# Mutating a minibinder against a diguanylate cyclase

The target was a diguanylate cyclase from Thermotogales.

Target sequence: MELNKKLKYLSERDQLTDLYNRHKMNEEIRKHYYNFKRYGRPFSLLMVDIDKFKKINDTYGHMVGDEVLKKLAKILVKNIRKTDIASRWVGEEFLILLSETDLEQAIEVAEKIRKTIEKESFPKDIRITVSIGVDSVENHEHIKDLLILVDEKLYKAKESGRNRVEY

Starting binder sequence: GPNYVVTDAHYEEAKEIYYEHEDRFYERFRRIDEENEADGGKHAAEARARGFQRFFDFLDFFERALTALAAAD

Predicted structure:
Amino acid sequence: MELNKKLKYLSERDQLTDLYNRHKMNEEIRKHYYNFKRYGRPFSLLMVDIDKFKKINDTYGHMVGDEVLKKLAKILVKNIRKTDIASRWVGEEFLILLSETDLEQAIEVAEKIRKTIEKESFPKDIRITVSIGVDSVENHEHIKDLLILVDEKLYKAKESGRNRVEY
Amino acid sequence: GPNYVVTDAHYEEAKEIYYEHEDRFYERFRRIDEENEADGGKHAAEARARGFQRFFDFLDFFERALTALAAAD
């Protein structure tokens, strides 16, 4: 790998999970927003957060918590298409962009992810769940409304009992 | 709402405007993460909120640039 390519890779990737970081996700959202405005190609966002992740770290230590994050990231990648984008937002939160995907389709993907994670055995036989907020660009005039509302949907999922998709 | 046509030229110019601010954008995210780590995560909710606000601000900046360019044509 050439030095310039390695530096670009490191600037765009989360080193723990090998998902995109926030910087690269921001770029991808800008590109998809342009495609939406120019060509009418919708996209959707999933904001994913691991339920009670602090308790996992407190009980098992941060090394086990890191292994949970790594495995979660692999599950996310396996359950989205190559044209879709997964990123680690901050800590135990992940942001997913679903390309050419409307709200109804995004809800289906989110439920598939939630159910897959619920059934998965994590290191030390830990069982985890996730809460997911879903929204789609075509429902909003401005990109800021999409971001605000997907975050509010995640908060509602946590407030309403966790282990659920809100939209 | 305004009826303007967004073009490839508008997108390329909006990207260029955004790239002129890219180092500042990246540094703000890095600084937020470093401050939270230095604090041992005691104010994680505040750090998360600051990070989300910066993420939002730069997307809004891009949208405003794109819209202004399209409206000027």

All structures and effects on binding were predicted by computation rather than measured.

## Trial 1: Y19→R

The mutation Y19→R, in the binder's first helix, left the ranking essentially unchanged. The tyrosine had only grazed target E27 and R30, and the arginine found no lasting partner. The position appeared too peripheral for the new charge to matter, and the starting design remained the running best.

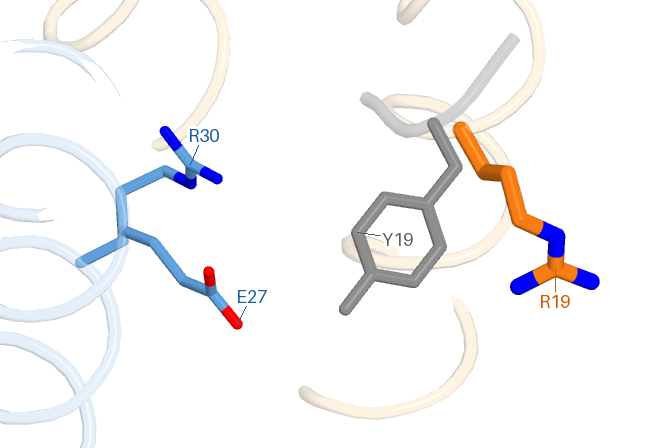
Y19→R beside target E27 and R30, with the old side chain in gray, the new one in orange and target residues in blue. Each close-up shows one of several predicted models, with close polar atoms joined by dashes; only those that persist from model to model count as bonds in the text.

## Trial 2: D60→Q

In the second helix, D60→Q ranked worse and was dropped. Both side chains made only marginal contact with target K144. Charges act over a distance, however, so the aspartate may have supplied an attraction that neutral glutamine could not. Binder R64 no longer sat close to the similarly charged K144, but any relief was apparently insufficient.

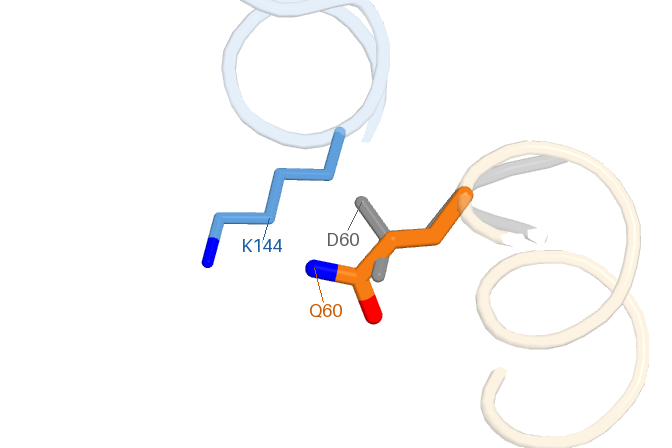
D60→Q beside target K144.

## Trial 3: Y11→F

Y11→F was expected to reduce affinity greatly and was rejected. In the first helix, the tyrosine had rested against target K31 and Y34. Phenylalanine keeps the ring and lacks only the hydroxyl, yet the variant could not be placed reliably on the target. No hydrogen bond had been assigned to that hydroxyl, so the contacts did not explain the loss.

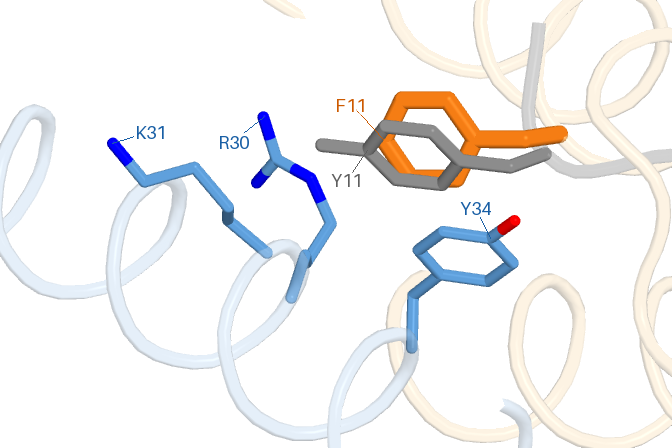
Y11→F, overlaid on the earlier design's pose, with target R30, K31 and Y34.

## Trial 4: F58→M

F58→M, in the second helix, ranked better and became the running best. Where phenylalanine had merely brushed target N26, methionine settled against it, perhaps because a flexible chain fitted the space more easily than a rigid ring. The gain came despite the loss of binder E22's hydrogen bond to target H23 and binder F25's contact with target N26.

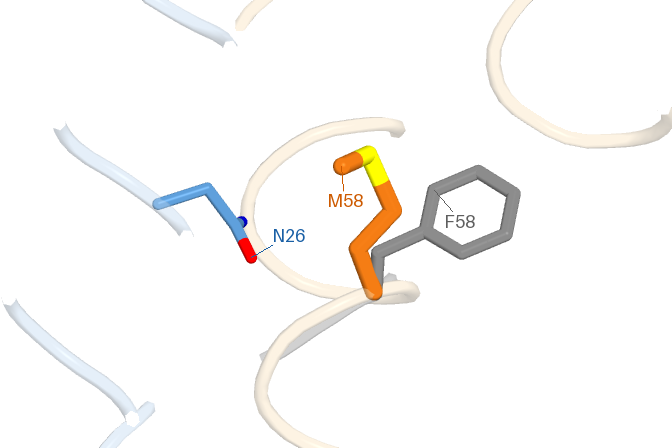
F58→M beside target N26.

## Trial 5: Y11→W and Y18→R

Together, Y11→W and Y18→R ranked far worse than the running best and were discarded. Binder Y11 had lain against target K31 and Y34, while Y18, further along the first helix, had hydrogen-bonded to target N26 and R30. The variant's binding mode was uncertain. Tryptophan might have been too bulky, or arginine might have been repelled by R30, but the pair did not separate these possibilities.

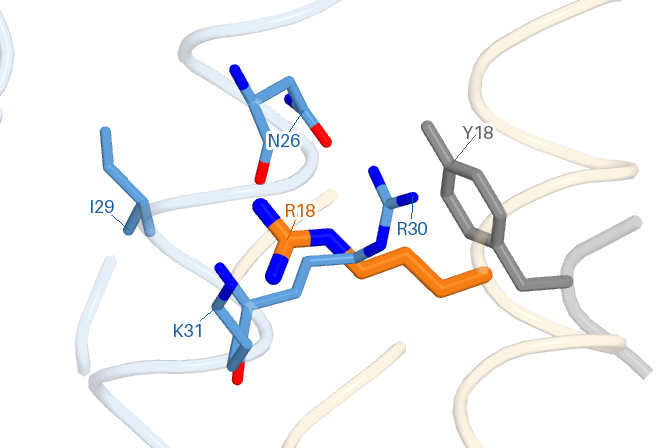
Y18→R, overlaid on the earlier design's pose, with target N26, I29, R30 and K31.

## Trial 6: Y19→F and F55→A

Reduced affinity was predicted for Y19→F with F55→A, and neither was kept. From the second helix, F55 had reached target R22, M25, N26, I29, W89 and L147. Alanine retained only the W89 contact, along with a backbone hydrogen bond to N26. Binder F19 had no steady partner. Emptying a largely hydrophobic pocket seemed the likelier cause, since position 19 had tolerated arginine, although F55→A was not tested alone. A new salt bridge between binder D60 and target K144 did not compensate.

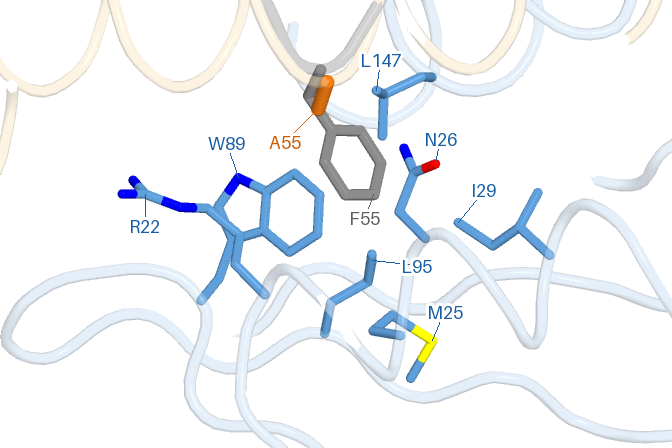
F55→A among target R22, M25, N26, I29, W89, L95 and L147.

## Trial 7: F62→Y and E63→D

The neighboring second-helix mutations F62→Y and E63→D ranked far worse and were set aside. F62 had leaned on target R30. E63 had hydrogen-bonded to target Y33, H142 and the backbone of I143. Aspartate, one methylene shorter, may have been unable to reach these partners, or the added hydroxyl at 62 may have fitted poorly. With two mutations and no dependable model of the complex, the cause stayed open.

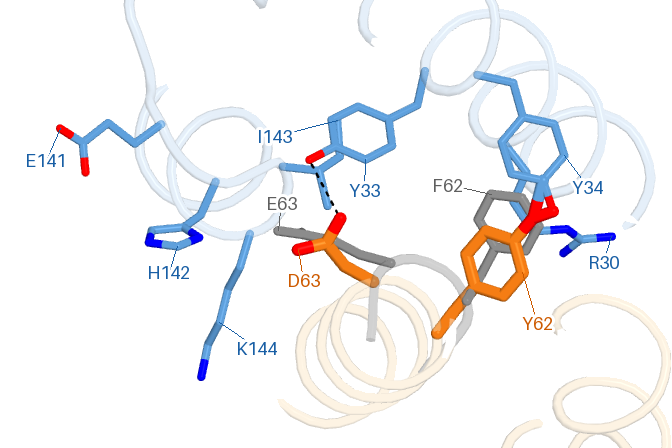
F62→Y and E63→D with nearby target residues, including R30, Y33, H142 and I143.

## Trial 8: Y26→W

Y26→W, in the first helix, was expected to enhance affinity and joined M58 in the running best. Tyrosine had contacted only target H23. Tryptophan spread across target R22, H23 and N26 and hydrogen-bonded to H23, while binder E22 regained its own bond to that histidine. The indole probably suited this polar patch by combining a broad face with a hydrogen-bond donor.

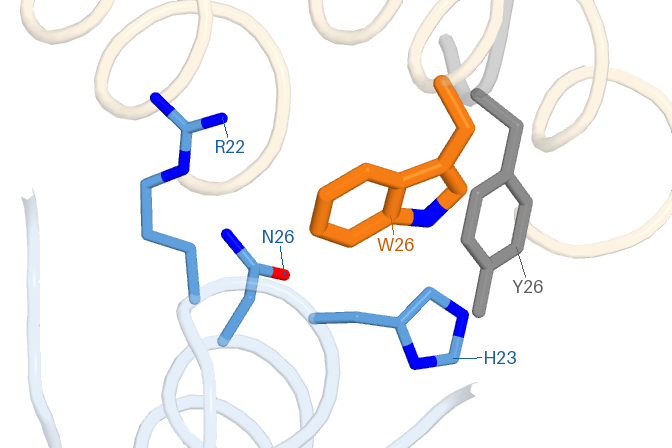
Y26→W with target R22, H23 and N26.

## Trial 9: E22→P

With E22→P the design ranked far worse, so glutamate stayed. It had hydrogen-bonded to target H23, whereas the proline variant had no well-defined position on the target. Proline cannot make that side-chain bond and also lacks the backbone NH that a helix uses, so it plausibly distorted the first helix.

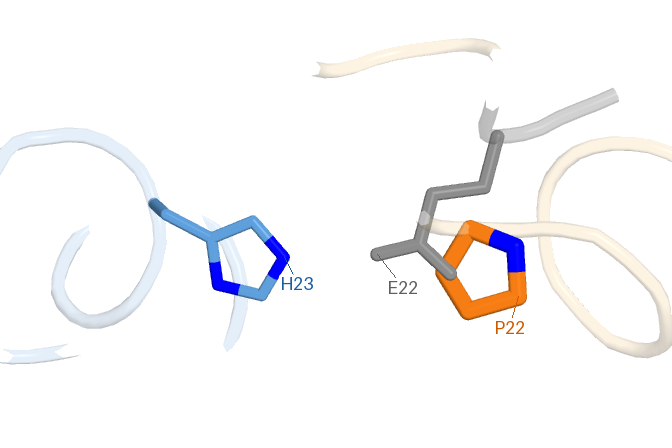
E22→P, overlaid on the earlier design's pose, beside target H23.

## Trial 10: G51→V

A large reduction in affinity was expected from G51→V, which was not retained. This second-helix glycine had been just within reach of target W89. The variant gave no trustworthy complex, but a branched side chain could have collided with the tryptophan. A residue with little contact may still matter by leaving room.

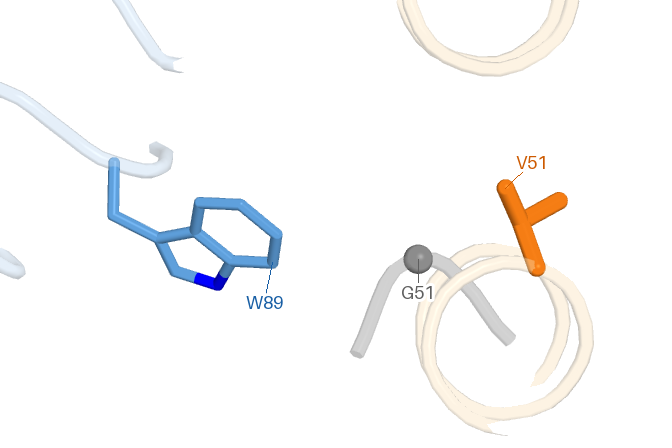
G51→V, overlaid on the earlier design's pose, beside target W89.

## Trial 11: D8→E and F52→P

The combination of D8→E and F52→P ranked far worse and was rejected. Early in the first helix, D8 had hydrogen-bonded to target Y34 through both backbone and side chain. F52 had covered target M47, W89 and D151. The new contacts could not be established. A proline within the second helix was an obvious suspect, although lengthening the acid at 8 could also have upset its bonding geometry.

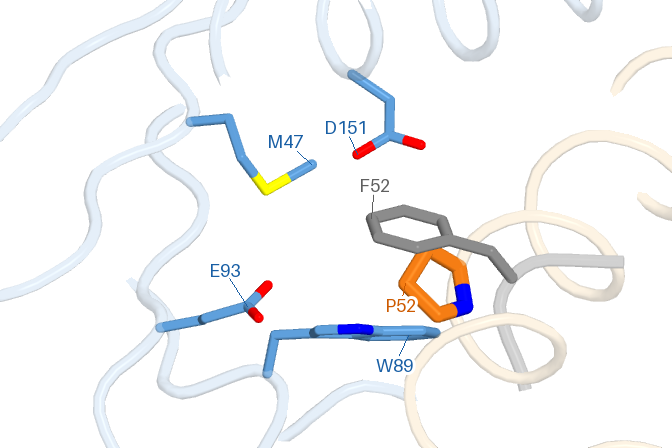
F52→P, overlaid on the earlier design's pose, with target M47, W89, E93 and D151.

## Trial 12: Y11→F and Y18→M

Y11→F paired with Y18→M was expected to reduce affinity sharply, and the running best stood. Binder Y11 had contacted target K31 and Y34, and methionine could not reproduce Y18's hydroxyl bonds to target N26 and R30. No reliable arrangement emerged. Because Y11→F alone had behaved similarly in trial 3, the result said little about methionine at 18.

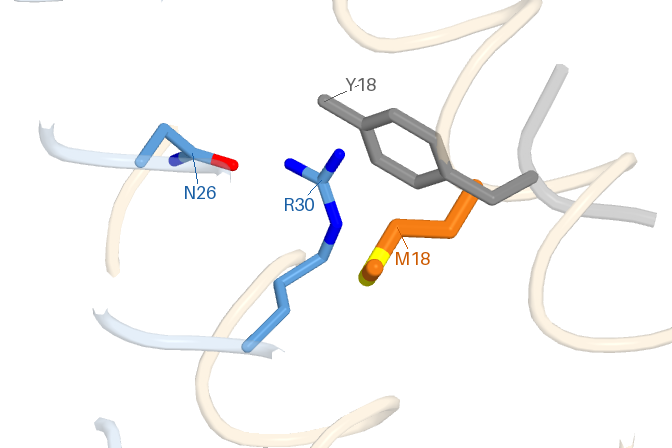
Y18→M, overlaid on the earlier design's pose, with target N26 and R30.

## Trial 13: T7→I

T7→I, in the loop before the first helix, ranked far worse and was dropped. Threonine had only skimmed target Y34 and R38, and the variant's placement was unresolved, so the contacts offered no explanation. Threonine often caps the start of a helix with its hydroxyl, and isoleucine may have removed such support.

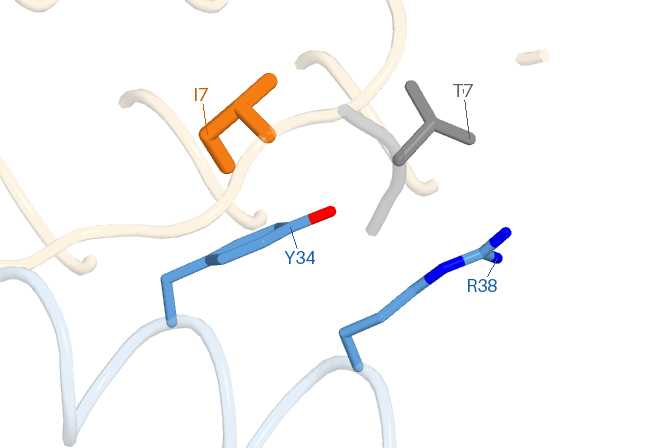
T7→I, overlaid on the earlier design's pose, with target Y34 and R38.

## Trial 14: F62→D

Predicted affinity fell steeply with F62→D, and phenylalanine was kept. Its ring had lain against target R30. An acid might seem a natural partner for arginine, but no convincing complex was obtained. The site probably favored a broad nonpolar surface, which a short, strongly hydrated aspartate could not provide.

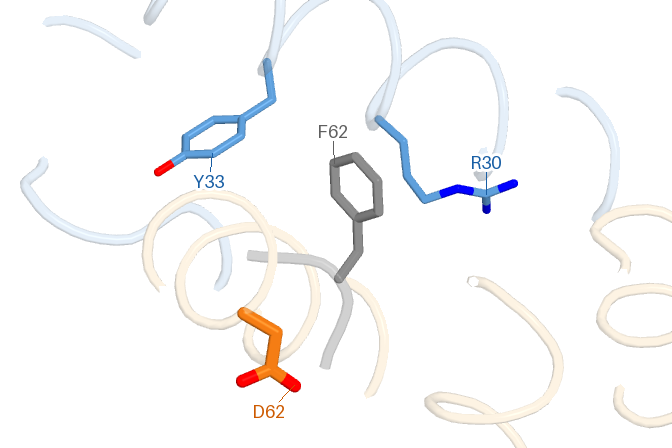
F62→D, overlaid on the earlier design's pose, with target R30 and Y33.

## Trial 15: K15→E and F52→L

K15→E with F52→L ranked better, and both entered the running best. In the first helix, lysine had lacked a steady partner, whereas glutamate formed a salt bridge with target R30. Leucine at 52 kept the contacts with target W89 and D151 but lost M47. New hydrogen bonds also linked the backbone of binder T7 to target Y34, and binder Y19 to target R30. Charge complementarity was a plausible explanation, though neither mutation was tested separately.

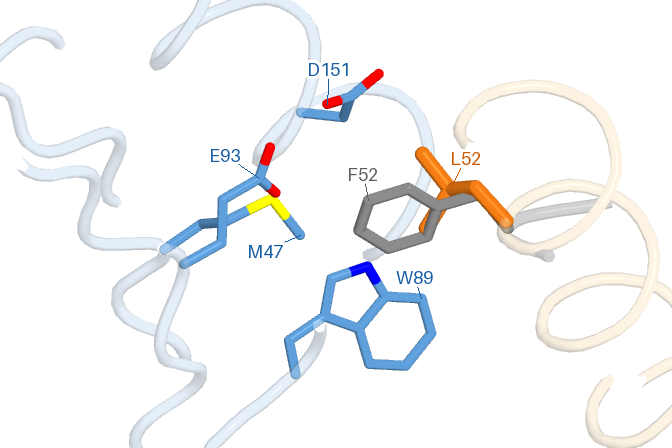
F52→L with target M47, W89, E93 and D151.

## Trial 16: Y18→F

Y18→F ranked about level with the running best and was not adopted. Removing the hydroxyl eliminated hydrogen bonds to target N26 and R30, but the ring stayed against R30. Binder M58 also regained its contact with target N26, which had lapsed. The hydrogen bonds apparently contributed little net benefit, or the restored packing offset their loss.

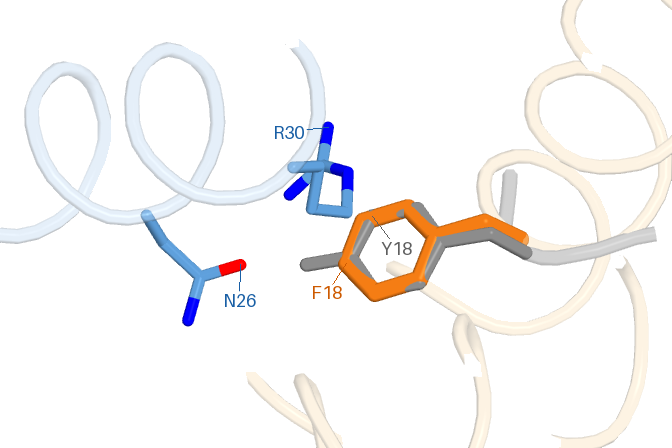
Y18→F with target N26 and R30.

## Trial 17: Y18→F and F29→M

Combining Y18→F with F29→M was expected to enhance affinity, and the pair became the running best. F18 again rested on target R30, while binder Y19 lost its hydrogen bond to that arginine. In the first helix, M29 contacted target R22 just as phenylalanine had. Since Y18→F alone had been neutral, the gain pointed to F29→M, by itself or in concert with F18. Methionine may have conformed better to the arginine, but the contacts did not show why it helped.

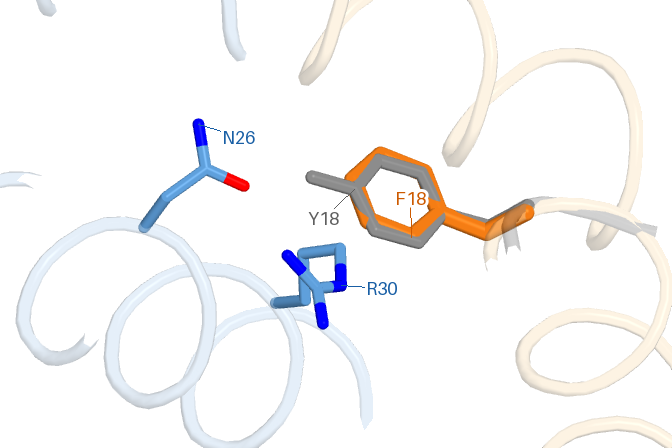
Y18→F in the double mutant, with target N26 and R30.

## Trial 18: Y19→R and D33→E

No appreciable change in ranking followed Y19→R with D33→E, so neither was carried forward. Arginine at 19 again had no stable partner, where tyrosine had lightly touched target E27 and R30. At 33, in the first helix, glutamate preserved aspartate's salt bridge with target R22, suggesting that charge mattered more than length there.

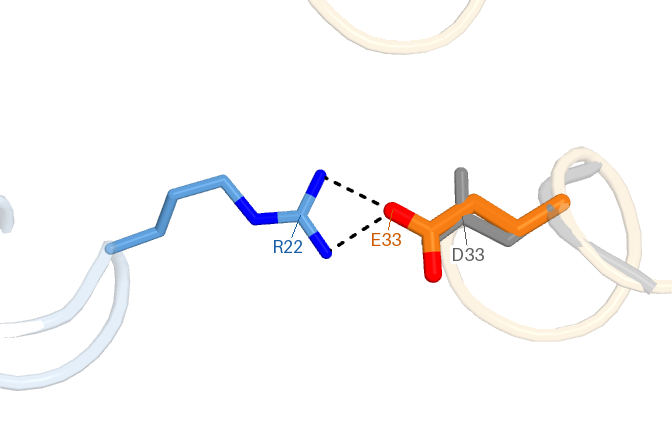
D33→E beside target R22.

## The final design and what the predictions favored

The overall best was the design from trial 17, which ranked far better than the start and had a confidently predicted interface. It carried K15→E, Y18→F, Y26→W, F29→M, F52→L and F58→M.

Final binder sequence: GPNYVVTDAHYEEAEEIFYEHEDRFWERMRRIDEENEADGGKHAAEARARGLQRFFDMLDFFERALTALAAAD

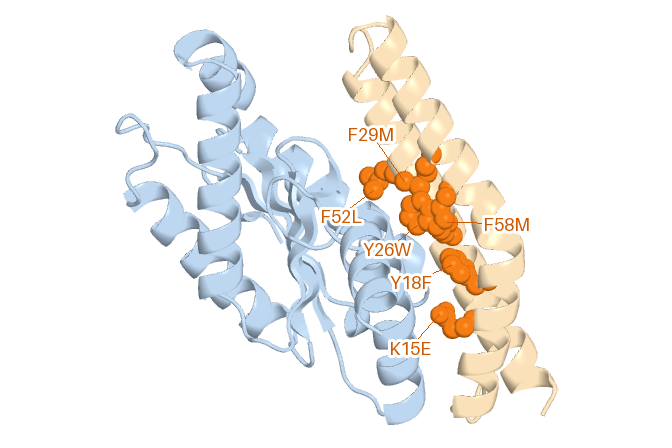
The final complex, with the target in pale blue, the binder in pale orange and side chains that differ from the start as orange spheres.

On the binder's second helix, the predictions favored a hydrophobic face. F55 occupied the pocket around target M25, I29, W89 and L147, flanked by binder L52, F56, L59 and a flexible M58. Charged residues bordered this face: binder R48 paired with target E93 and D151, binder D60 lay against target K144, and binder E63 bonded to target H142 and the I143 backbone.

On the first helix, they favored tyrosine at 11 against target K31 and Y34, with binder V6, T7 and D8 also engaging Y34. Target R22 and H23 were best served by glutamate at 22, tryptophan at 26, methionine at 29 and either acid at 33. Target R30 suited aromatic rings at binder positions 18 and 62, with an acid at 15.

The predictions argued against proline within either helix, branching at G51, neutralizing D60, exchanging F62 for an acid, and replacing T7 or Y11 with nonpolar counterparts. Shrinking F55 or E63 also appeared unfavorable, although that evidence came only from paired mutations.